The target is guanyl-specific ribonuclease Sa, a small bacterial enzyme that cuts RNA after guanine. The site lies on its surface loops, where charged and aromatic side chains sit close together. The binder is a nanobody, and both chains are numbered sequentially, without an antibody numbering scheme.

Target sequence: MSLSSLPVEAQTAQRLIHAGGPFPYSKDGIVFGNRERLLPRHPRGYYREYTVQTPGSRDRGARRIVCGGQQATAPEACYYTDDHYASFRLIAQ

Starting nanobody: QVQLVESGGGLVQVGGSLRLSCVVSGSIFDGYRIGWYRQAPGKRREMVADISGDGDTYYAGSVKGRFTISRDNAKKTSYLQMNNVKPEDTGVYYCRLPSRTSYWGQGTQVTVSS

The two are predicted to dock like this:
């Protein structure tokens, strides 16, 4: 799934991830556990999650980007969910 | 194989309460997210709430403050407590266990009457 085919808010979040912030929510950048193993298996700490703004929403909504890698600002891969972690699609560069 | 069975649906008056249950049979439950969805006639299925394996919850804006999701890992069961129900809450309620195959229950009907 290409980045350009995602909502503009996802494209904005991707830019902030590479910039290292600032992030709009306190939980942006926390470790994502991948307990359901919907993403490729990696040691704890490899994945971090970020909010993708839902227009008109007062809360974080259901949209997220989860990125994996050793450096948070240079992730090896990023995944998009719009159903609150129930499914993910790889973001193509 | 994993199976999910919803129960507790039925007729409920506007402003009333109803508790739905989703029992998961099979080898997976602990640590997995469980979601509740609903589908009104002629509408798309929509997420209502979900709960992580650790107990963190999410609610759709339309039900926030009225519905409560919970889980009992010993019973492999998720509950959806529906309070102050409205006519727009009418529909078939499904539970879901996301995995590579994503398991769904068969659904339980909730009908809100005046």
């Amino acid at each position: 799934m290409s980045l350009s085919s995602l909502p503009v808010e996802a494209q904005t979040a991707q830019r902030l991830i590479h910039a290292g912030g600032p992030f709009p929510y306190s939980k942006d950048g926390i470790v994502f556990g991948n307990r359901e193993r919907l993403l490729p298996r990696h040691p704890r700490g490899y994945y971090r999650e970020y909010t993708v703004q839902t227009p008109g929403s007062r809360d974080r909504g259901a949209r997220r980007i989860v990125c994996g890698g050793q450096q948070a600002t240079a992730p090896e891969a990023c995944y998009y969910t719009d159903d609150h972690y129930a499914s993910f699609r790889l973001i193509a560069q | 194989q994993v199976q999910l069975v919803e129960s507790g649906g039925g007729l409920v008056q506007v402003g009333g309460s109803l508790r739905l249950s989703c029992v998961v049979s099979g080898s997976i439950f602990d640590g997995y997210r469980i979601g509740w969805y609903r589908q009104a006639p002629g509408k798309r299925r929509e997420m209502v709430a979900d709960i992580s394996g650790d107990g963190d919850t999410y609610y759709a804006g339309s039900v926030k403050g009225r519905f409560t999701i919970s889980r009992d890992n010993a019973k492999k069961t998720s509950y959806l407590q529906m309070n102050n129900v409205k006519p727009e809450d009418t529909g078939v309620y499904y539970c879901r266990l996301p995995s590579r195959t994503s398991y769904w229950g068969q659904g339980t009907q909730v009908t809100v009457s005046s």

Every structure here is modelled, and every gain or loss is a computed estimate, not a measurement.

At the start, the nanobody's Tyr32 and Arg33 meet the target's Glu36, while its Met47, Asp50 and Tyr58 surround the target's His84. Binder Lys64 and Arg96 form salt bridges with target Asp59 and Asp83, respectively. Each mutant is built on the baseline, the best design so far, and its substitutions are kept only if it improves on that design.

## Serine at position 29

Can F29S matter, when this CDR1 residue has no steady contact with the target? It can: the mutant is favored by the calculation and becomes the baseline.

Ser29 makes no steady contact either, so the effect is probably indirect. The binder's Arg33 trades a backbone hydrogen bond to target Glu36 for a salt bridge, and its Tyr32 loses contact with that glutamate. Binder Asp54 now lies against target Arg35 and pairs with its charge.

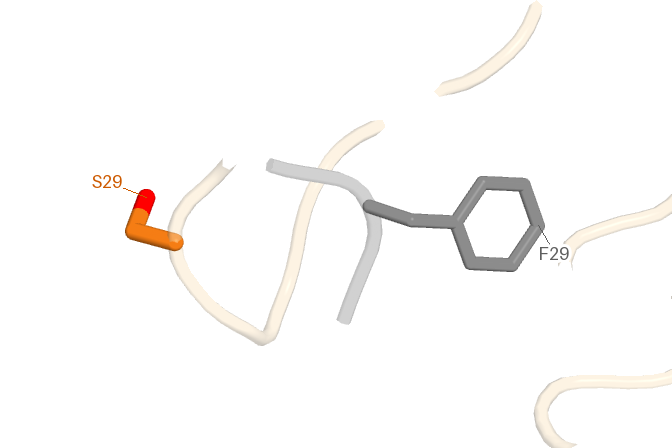
F29S with the old binder laid onto the new pose, the old side chain gray and the new one orange; target residues, blue in these close-ups, are too distant to appear. Dashes in these pictures mark polar contacts in a single prediction; some don't hold up in repeat predictions, and the text doesn't count them.

## Positions 33, 58 and 99

What happens with R33T/Y58F/S99K, one substitution in each CDR? The calculation strongly disfavors it and finds no reliable binding arrangement.

In the baseline, binder Arg33 pairs with target Glu36, rests against Tyr85 and hydrogen-bonds to His84. Threonine lacks its reach and charge. Binder position 58 also loses a hydroxyl, and position 99 gains a positive charge near target Leu38, so the blame cannot be assigned.

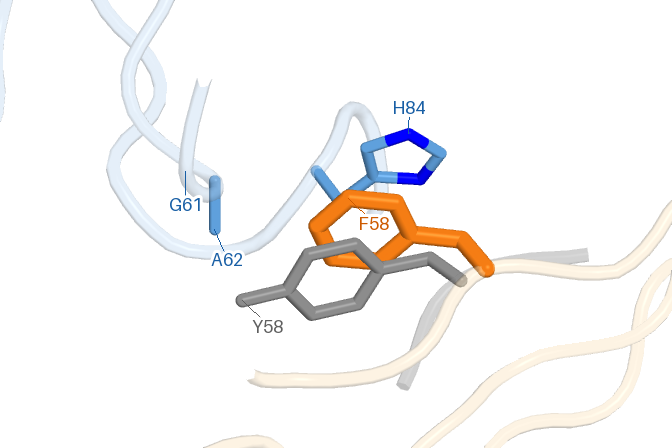
The Y58F substitution with target Gly61, Ala62 and His84.

## Threonine at position 58

How does Y58T fare in CDR2? It is heavily disfavored, and its placement on the target becomes uncertain.

The binder's Tyr58 lies across target Gly61, Ala62 and His84. Glycine and alanine leave a shallow surface that a flat ring can cover. Threonine keeps a hydroxyl but is probably too short to span it.

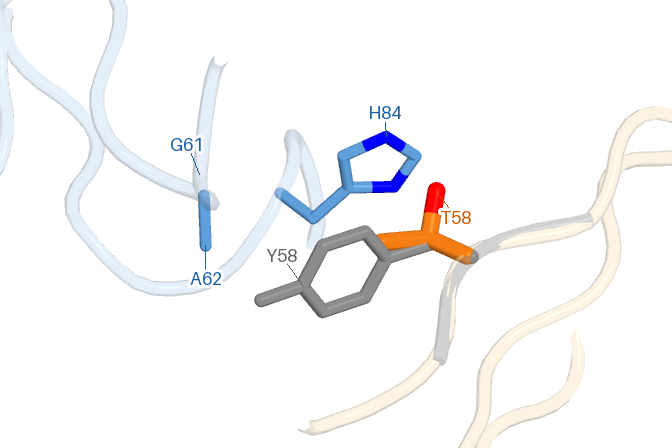
Y58T laid onto the baseline pose, with target Gly61, Ala62 and His84.

## Leucine at position 50

What does D50L do at the base of CDR2? The calculation disfavors it by a wide margin and settles on no dependable pose.

Binder Asp50 both touches target His84 and hydrogen-bonds to it. Leucine has a similar shape but no polar atoms in its side chain, which suggests that the histidine needs a bonding partner here.

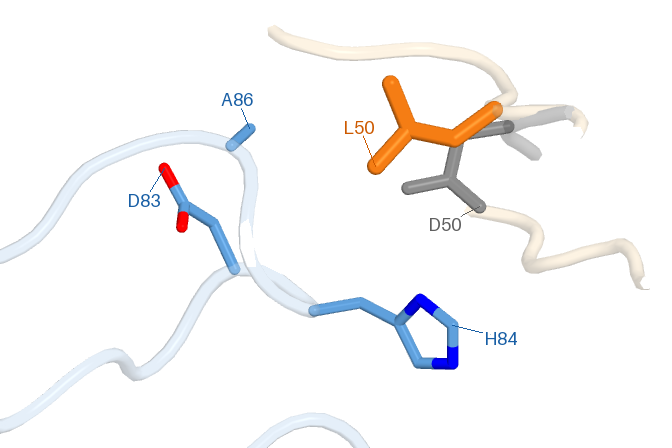
D50L with target Asp83, His84 and Ala86.

## Arginine at position 52

Does S52R help, in a CDR2 position near target Glu36? No, it is disfavored, and the modelled complex is unreliable.

Binder Ser52 only grazes the glutamate. Arginine offers a complementary charge, but Glu36 already pairs with the binder's Arg33. A second long, positive side chain may crowd that pair.

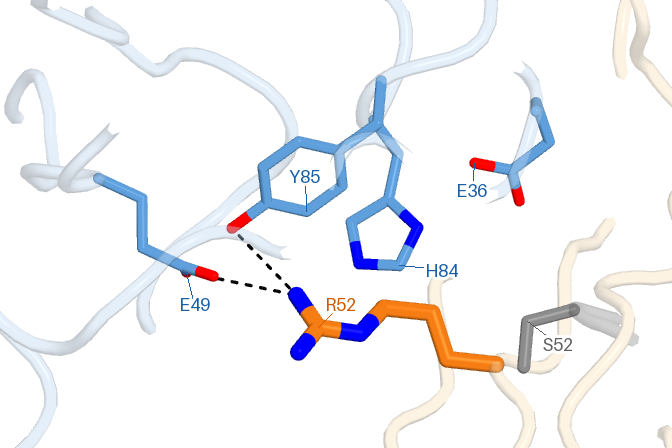
S52R with target Glu36, Glu49, His84 and Tyr85.

## Histidine at position 33

Can histidine stand in for arginine in R33H? The calculation strongly disfavors the exchange and cannot place the nanobody with confidence.

Histidine can form hydrogen bonds, but it is shorter and mostly uncharged at neutral pH. It probably cannot link target Glu36 and His84 as the binder's arginine does.

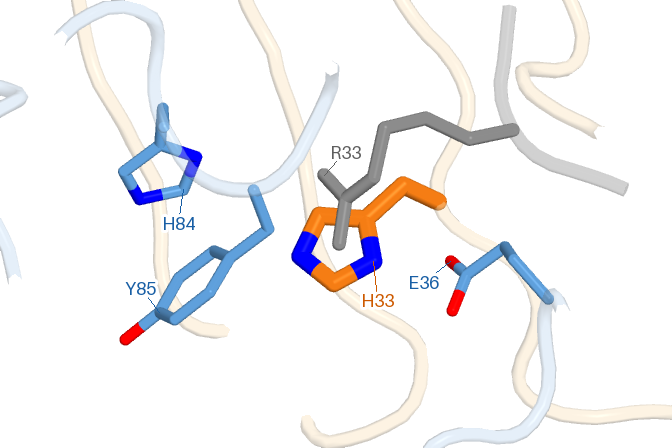
R33H with target Glu36, His84 and Tyr85.

## Asparagine at position 96

What is the effect of R96N, at the start of CDR3? The mutant is sharply disfavored, with no trustworthy pose.

Binder Arg96 forms a salt bridge with target Asp83, right beside His84. A short, neutral asparagine cannot reproduce it, so this charge pair appears to help secure the nanobody on that loop.

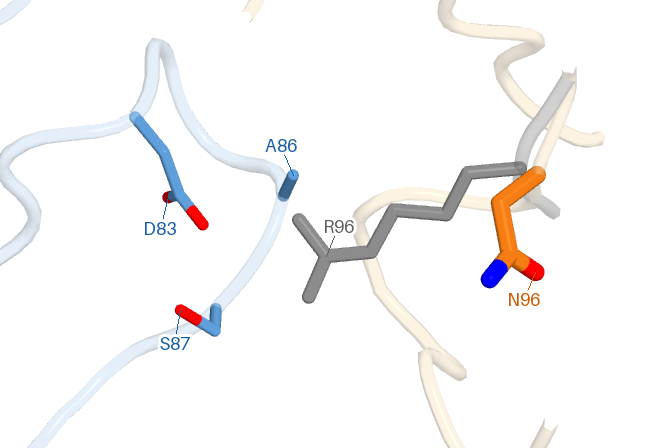
R96N laid onto the baseline pose, with target Asp83, Ala86 and Ser87.

## Tyrosine at position 33

How does a large aromatic side chain do in R33Y? It is strongly disfavored by the calculation, which leaves the docking unresolved.

Tyrosine could in principle lie against target Tyr85, as the binder's arginine does. However, it is rigid and cannot form the salt bridge to Glu36. Bulk alone seems insufficient here.

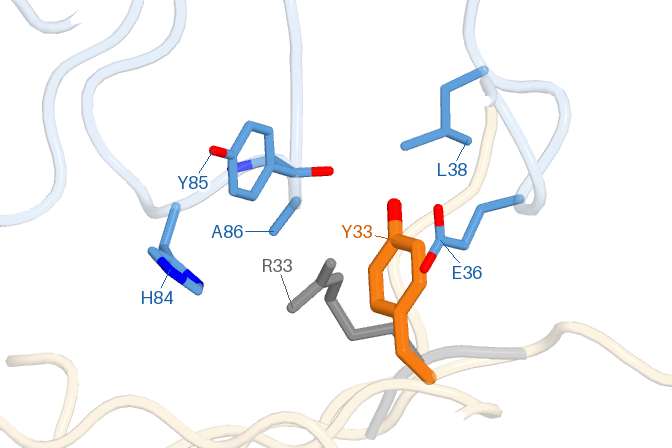
R33Y laid onto the baseline pose, with target Glu36, Leu38, His84, Tyr85 and Ala86.

## Asparagine at position 99

What follows from S99N, a swap of small polar residues in CDR3? The mutant is heavily disfavored and has no convincing pose.

Binder Ser99 merely brushes target Leu38, so the contacts do not explain a loss this large. An effect on the loop's shape is possible.

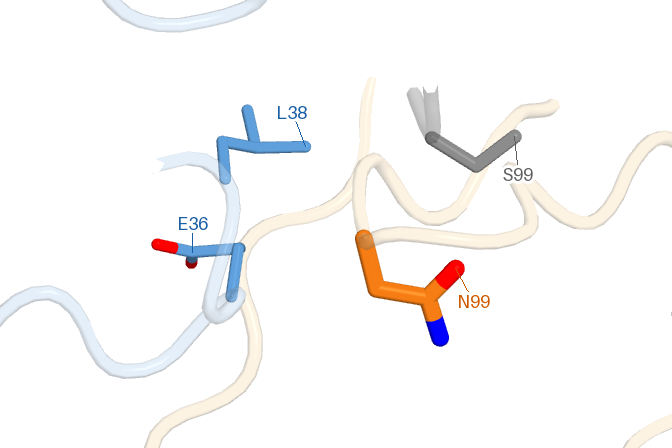
S99N with target Glu36 and Leu38.

## Positions 33, 52 and 96

Can R33Q/S52K/R96T, which redistributes positive charge, improve on the baseline? The calculation strongly disfavors it, and no clear binding mode emerges.

The binder gives up the arginines that pair with target Glu36 and Asp83. Lys52, replacing a serine at the edge of Glu36, apparently does not compensate, though the three effects cannot be separated.

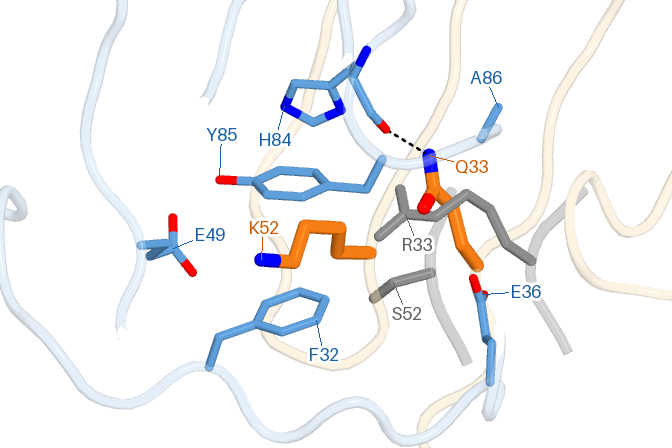
R33Q and S52K with target residues including Glu36, Glu49, His84 and Tyr85.

## Serine at position 33

Is a small polar residue enough in R33S? It is not: the mutant is disfavored by a large margin, and its pose is doubtful.

Serine is unlikely to clash with anything. The loss therefore probably reflects what the binder's arginine supplied to target Glu36, His84 and Tyr85.

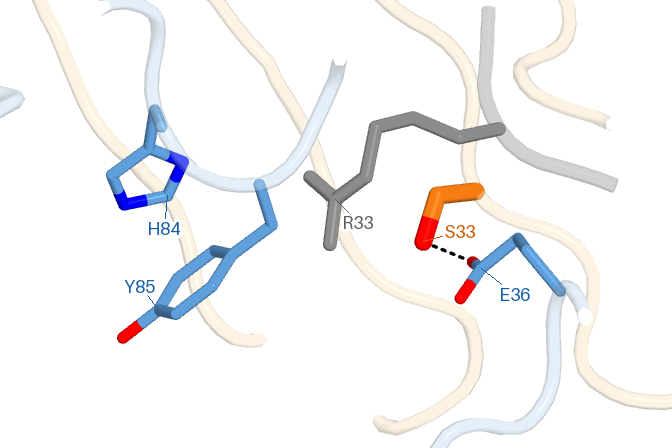
R33S with target Glu36, His84 and Tyr85.

## Histidine at position 58

Will a different ring serve in Y58H? The calculation strongly disfavors this one and yields no firm placement.

Histidine is smaller and more polar than the binder's tyrosine, and may cover target Gly61, Ala62 and His84 less well. Together with Y58T, this suggests a need for a broad aromatic face.

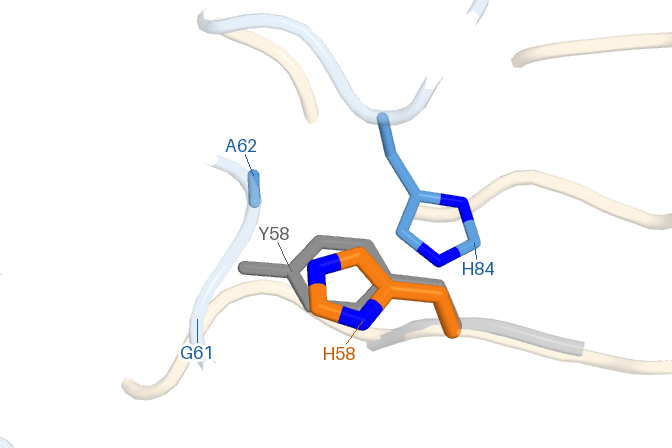
Y58H with target Gly61, Ala62 and His84.

## Asparagine at position 31

What comes of adding a side chain to CDR1 with G31N? The mutant is favored by the calculation and is the new baseline, carrying F29S along.

Binder Gly31 only skims target Arg35 and Glu36, whereas Asn31 rests against Arg35. A polar amide suits an arginine neighbor, and this contact may outweigh the packing that binder Asp54 loses with the same residue.

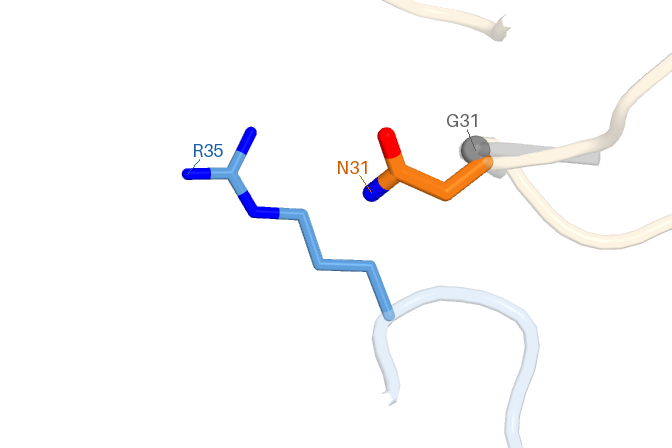
G31N with target Arg35.

## Positions 57, 98 and 99

How does T57N/P98V/S99F, spanning CDR2 and CDR3, compare? It is strongly favored, and all three substitutions join the baseline.

Binder Val98 keeps the proline's contact with target Ala86 and adds Leu38, both good partners for a nonpolar side chain. Phe99 lies along target Glu36 and Arg37, where the serine only brushed Leu38. The binder's Arg100 now also meets Arg37 and forms a hydrogen bond with Glu36, backbone to backbone. Asn57 lightly touches target His84, with which the threonine had no steady contact.

A closer CDR3 fit is a plausible explanation, but no substitution can be credited individually.

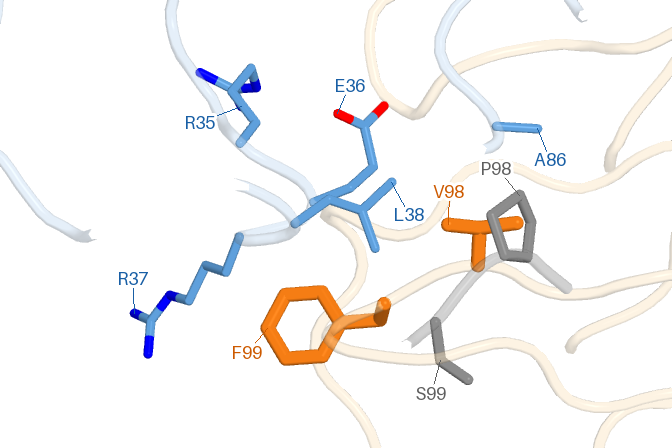
P98V and S99F with target Arg35, Glu36, Arg37, Leu38 and Ala86.

## Glutamine at position 33

Can this baseline accommodate R33Q? The mutant is disfavored by the calculation, although it keeps a defined pose.

Binder Gln33 touches target Glu36 and Ala86 and hydrogen-bonds to the His84 backbone, but the Glu36 salt bridge and the Tyr85 contact are gone. In CDR2, the Gly53 backbone bonds to target Glu36 and Asp56 pairs with target Lys27, while Asp54 comes near the like-charged target Glu49. These rearrangements seem not to make up for the arginine.

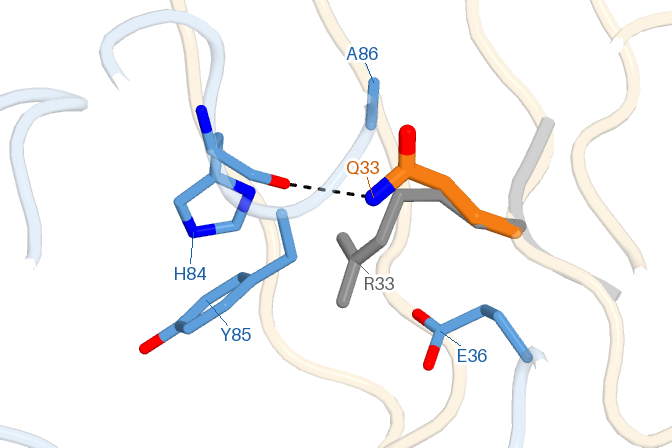
R33Q with target Glu36, His84, Tyr85 and Ala86.

## Positions 50, 98 and 102

What does the calculation make of D50R/V98I/S102K? It strongly disfavors the mutant and offers no credible pose.

Binder Arg50 reverses the charge beside target His84. Ile98 adds bulk at target Leu38 and Ala86, and Lys102 replaces a serine that just reaches Ala86. Given D50L, losing the aspartate is a likely contributor, but it is not isolated here.

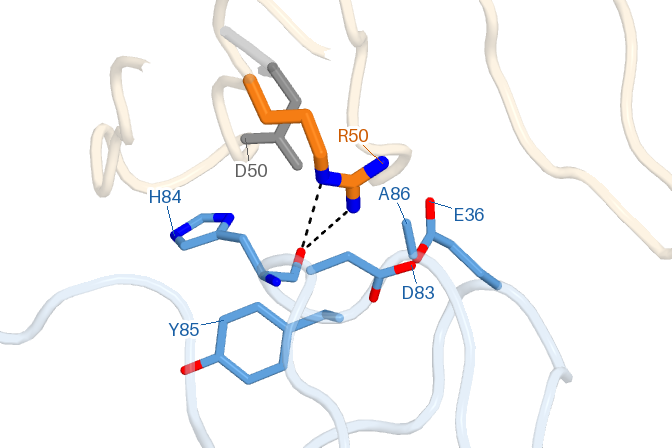
D50R with target Glu36, Asp83, His84, Tyr85 and Ala86.

## Positions 33, 50 and 99

Where does R33Y/D50E/F99Y land? It is heavily disfavored, and the nanobody's position is uncertain.

Binder Glu50 keeps the charge next to target His84 but lengthens the side chain, and Tyr99 adds a hydroxyl to the ring beside target Glu36 and Arg37. Since R33Y alone was strongly disfavored earlier, little can be concluded about these two conservative substitutions.

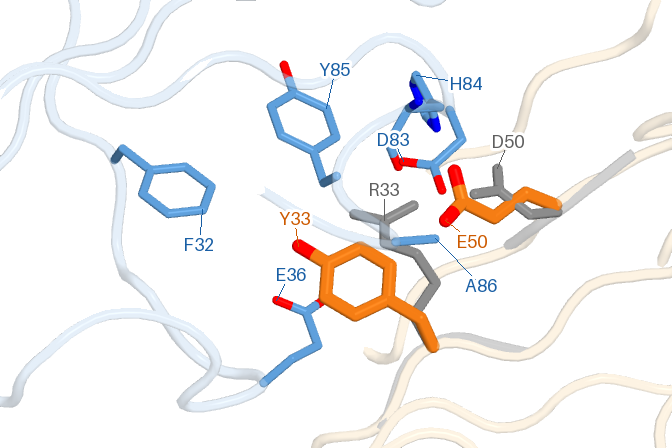
R33Y and D50E laid onto the baseline pose, with target residues including Glu36, Asp83, His84 and Tyr85.

## Tyrosine at position 50

What about D50Y, which offers a ring and a hydroxyl? The calculation disfavors it strongly, though a pose remains.

Binder Tyr50 touches target Ala86 instead of His84, and the hydrogen bond to the histidine disappears. Binder Met47 also loses its contact with His84, suggesting that the larger side chain disturbs the fit around that residue.

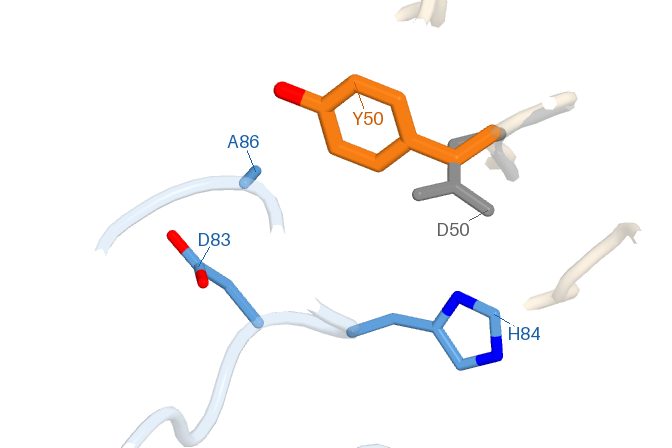
D50Y with target Asp83, His84 and Ala86.

## Positions 33, 58 and 98

How is R33F/Y58N/V98F judged? It is sharply disfavored, with no reliable model of the complex.

The binder loses the charge that pairs with target Glu36 and the ring that covers Gly61, Ala62 and His84. It also gains a bulky phenylalanine where valine meets target Leu38 and Ala86. Any of these could contribute.

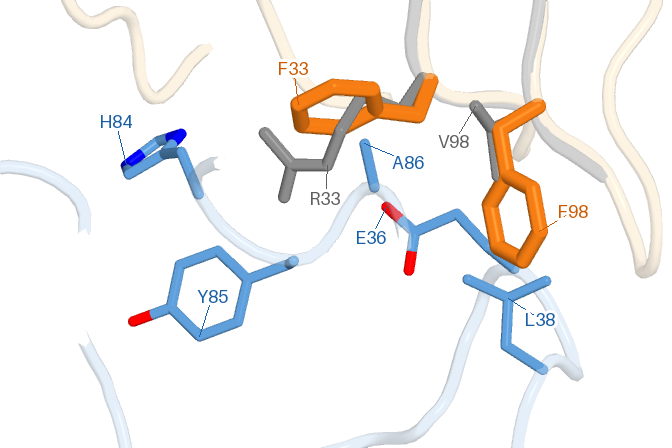
R33F and V98F laid onto the baseline pose, with target Glu36, Leu38, His84, Tyr85 and Ala86.

## What the target asks of a binder

The best design is F29S/G31N/T57N/P98V/S99F. The calculation favors it strongly over the starting nanobody and predicts its interface with confidence.

Final nanobody: QVQLVESGGGLVQVGGSLRLSCVVSGSISDNYRIGWYRQAPGKRREMVADISGDGDNYYAGSVKGRFTISRDNAKKTSYLQMNNVKPEDTGVYYCRLVFRTSYWGQGTQVTVSS

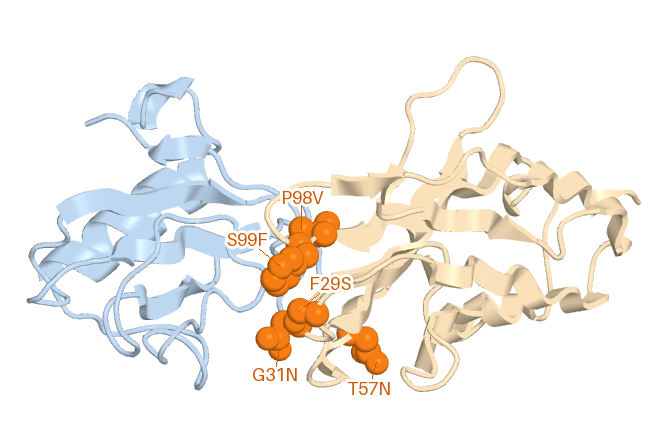
The final complex, with the target pale blue, the binder pale orange and the side chains that differ from the start as orange spheres.

The predictions favor a binder that surrounds target His84 and complements the nearby acids. That means arginine at binder position 33 to link Glu36, His84 and Tyr85, aspartate at 50 to hydrogen-bond to His84, tyrosine at 58 to cover Gly61 and Ala62, and arginine at 96 to pair with Asp83. The binder's Met47 and its Lys64 salt bridge to target Asp59 remain in the model but were never varied.

The predictions also favor fuller contact with the target loop from Arg35 to Leu38. In the final model, binder Asn31 hydrogen-bonds to Arg35 and Asp54 pairs with it. Nonpolar Val98 and aromatic Phe99, supported only as a set with Asn57, bring CDR3 against the rest of that loop. Ser29 appears to help indirectly.

The calculations argue against removing the positive charge at binder position 33 or 96, putting leucine or tyrosine at 50, shrinking the side chain at 58, or introducing arginine at 52 or asparagine at 99.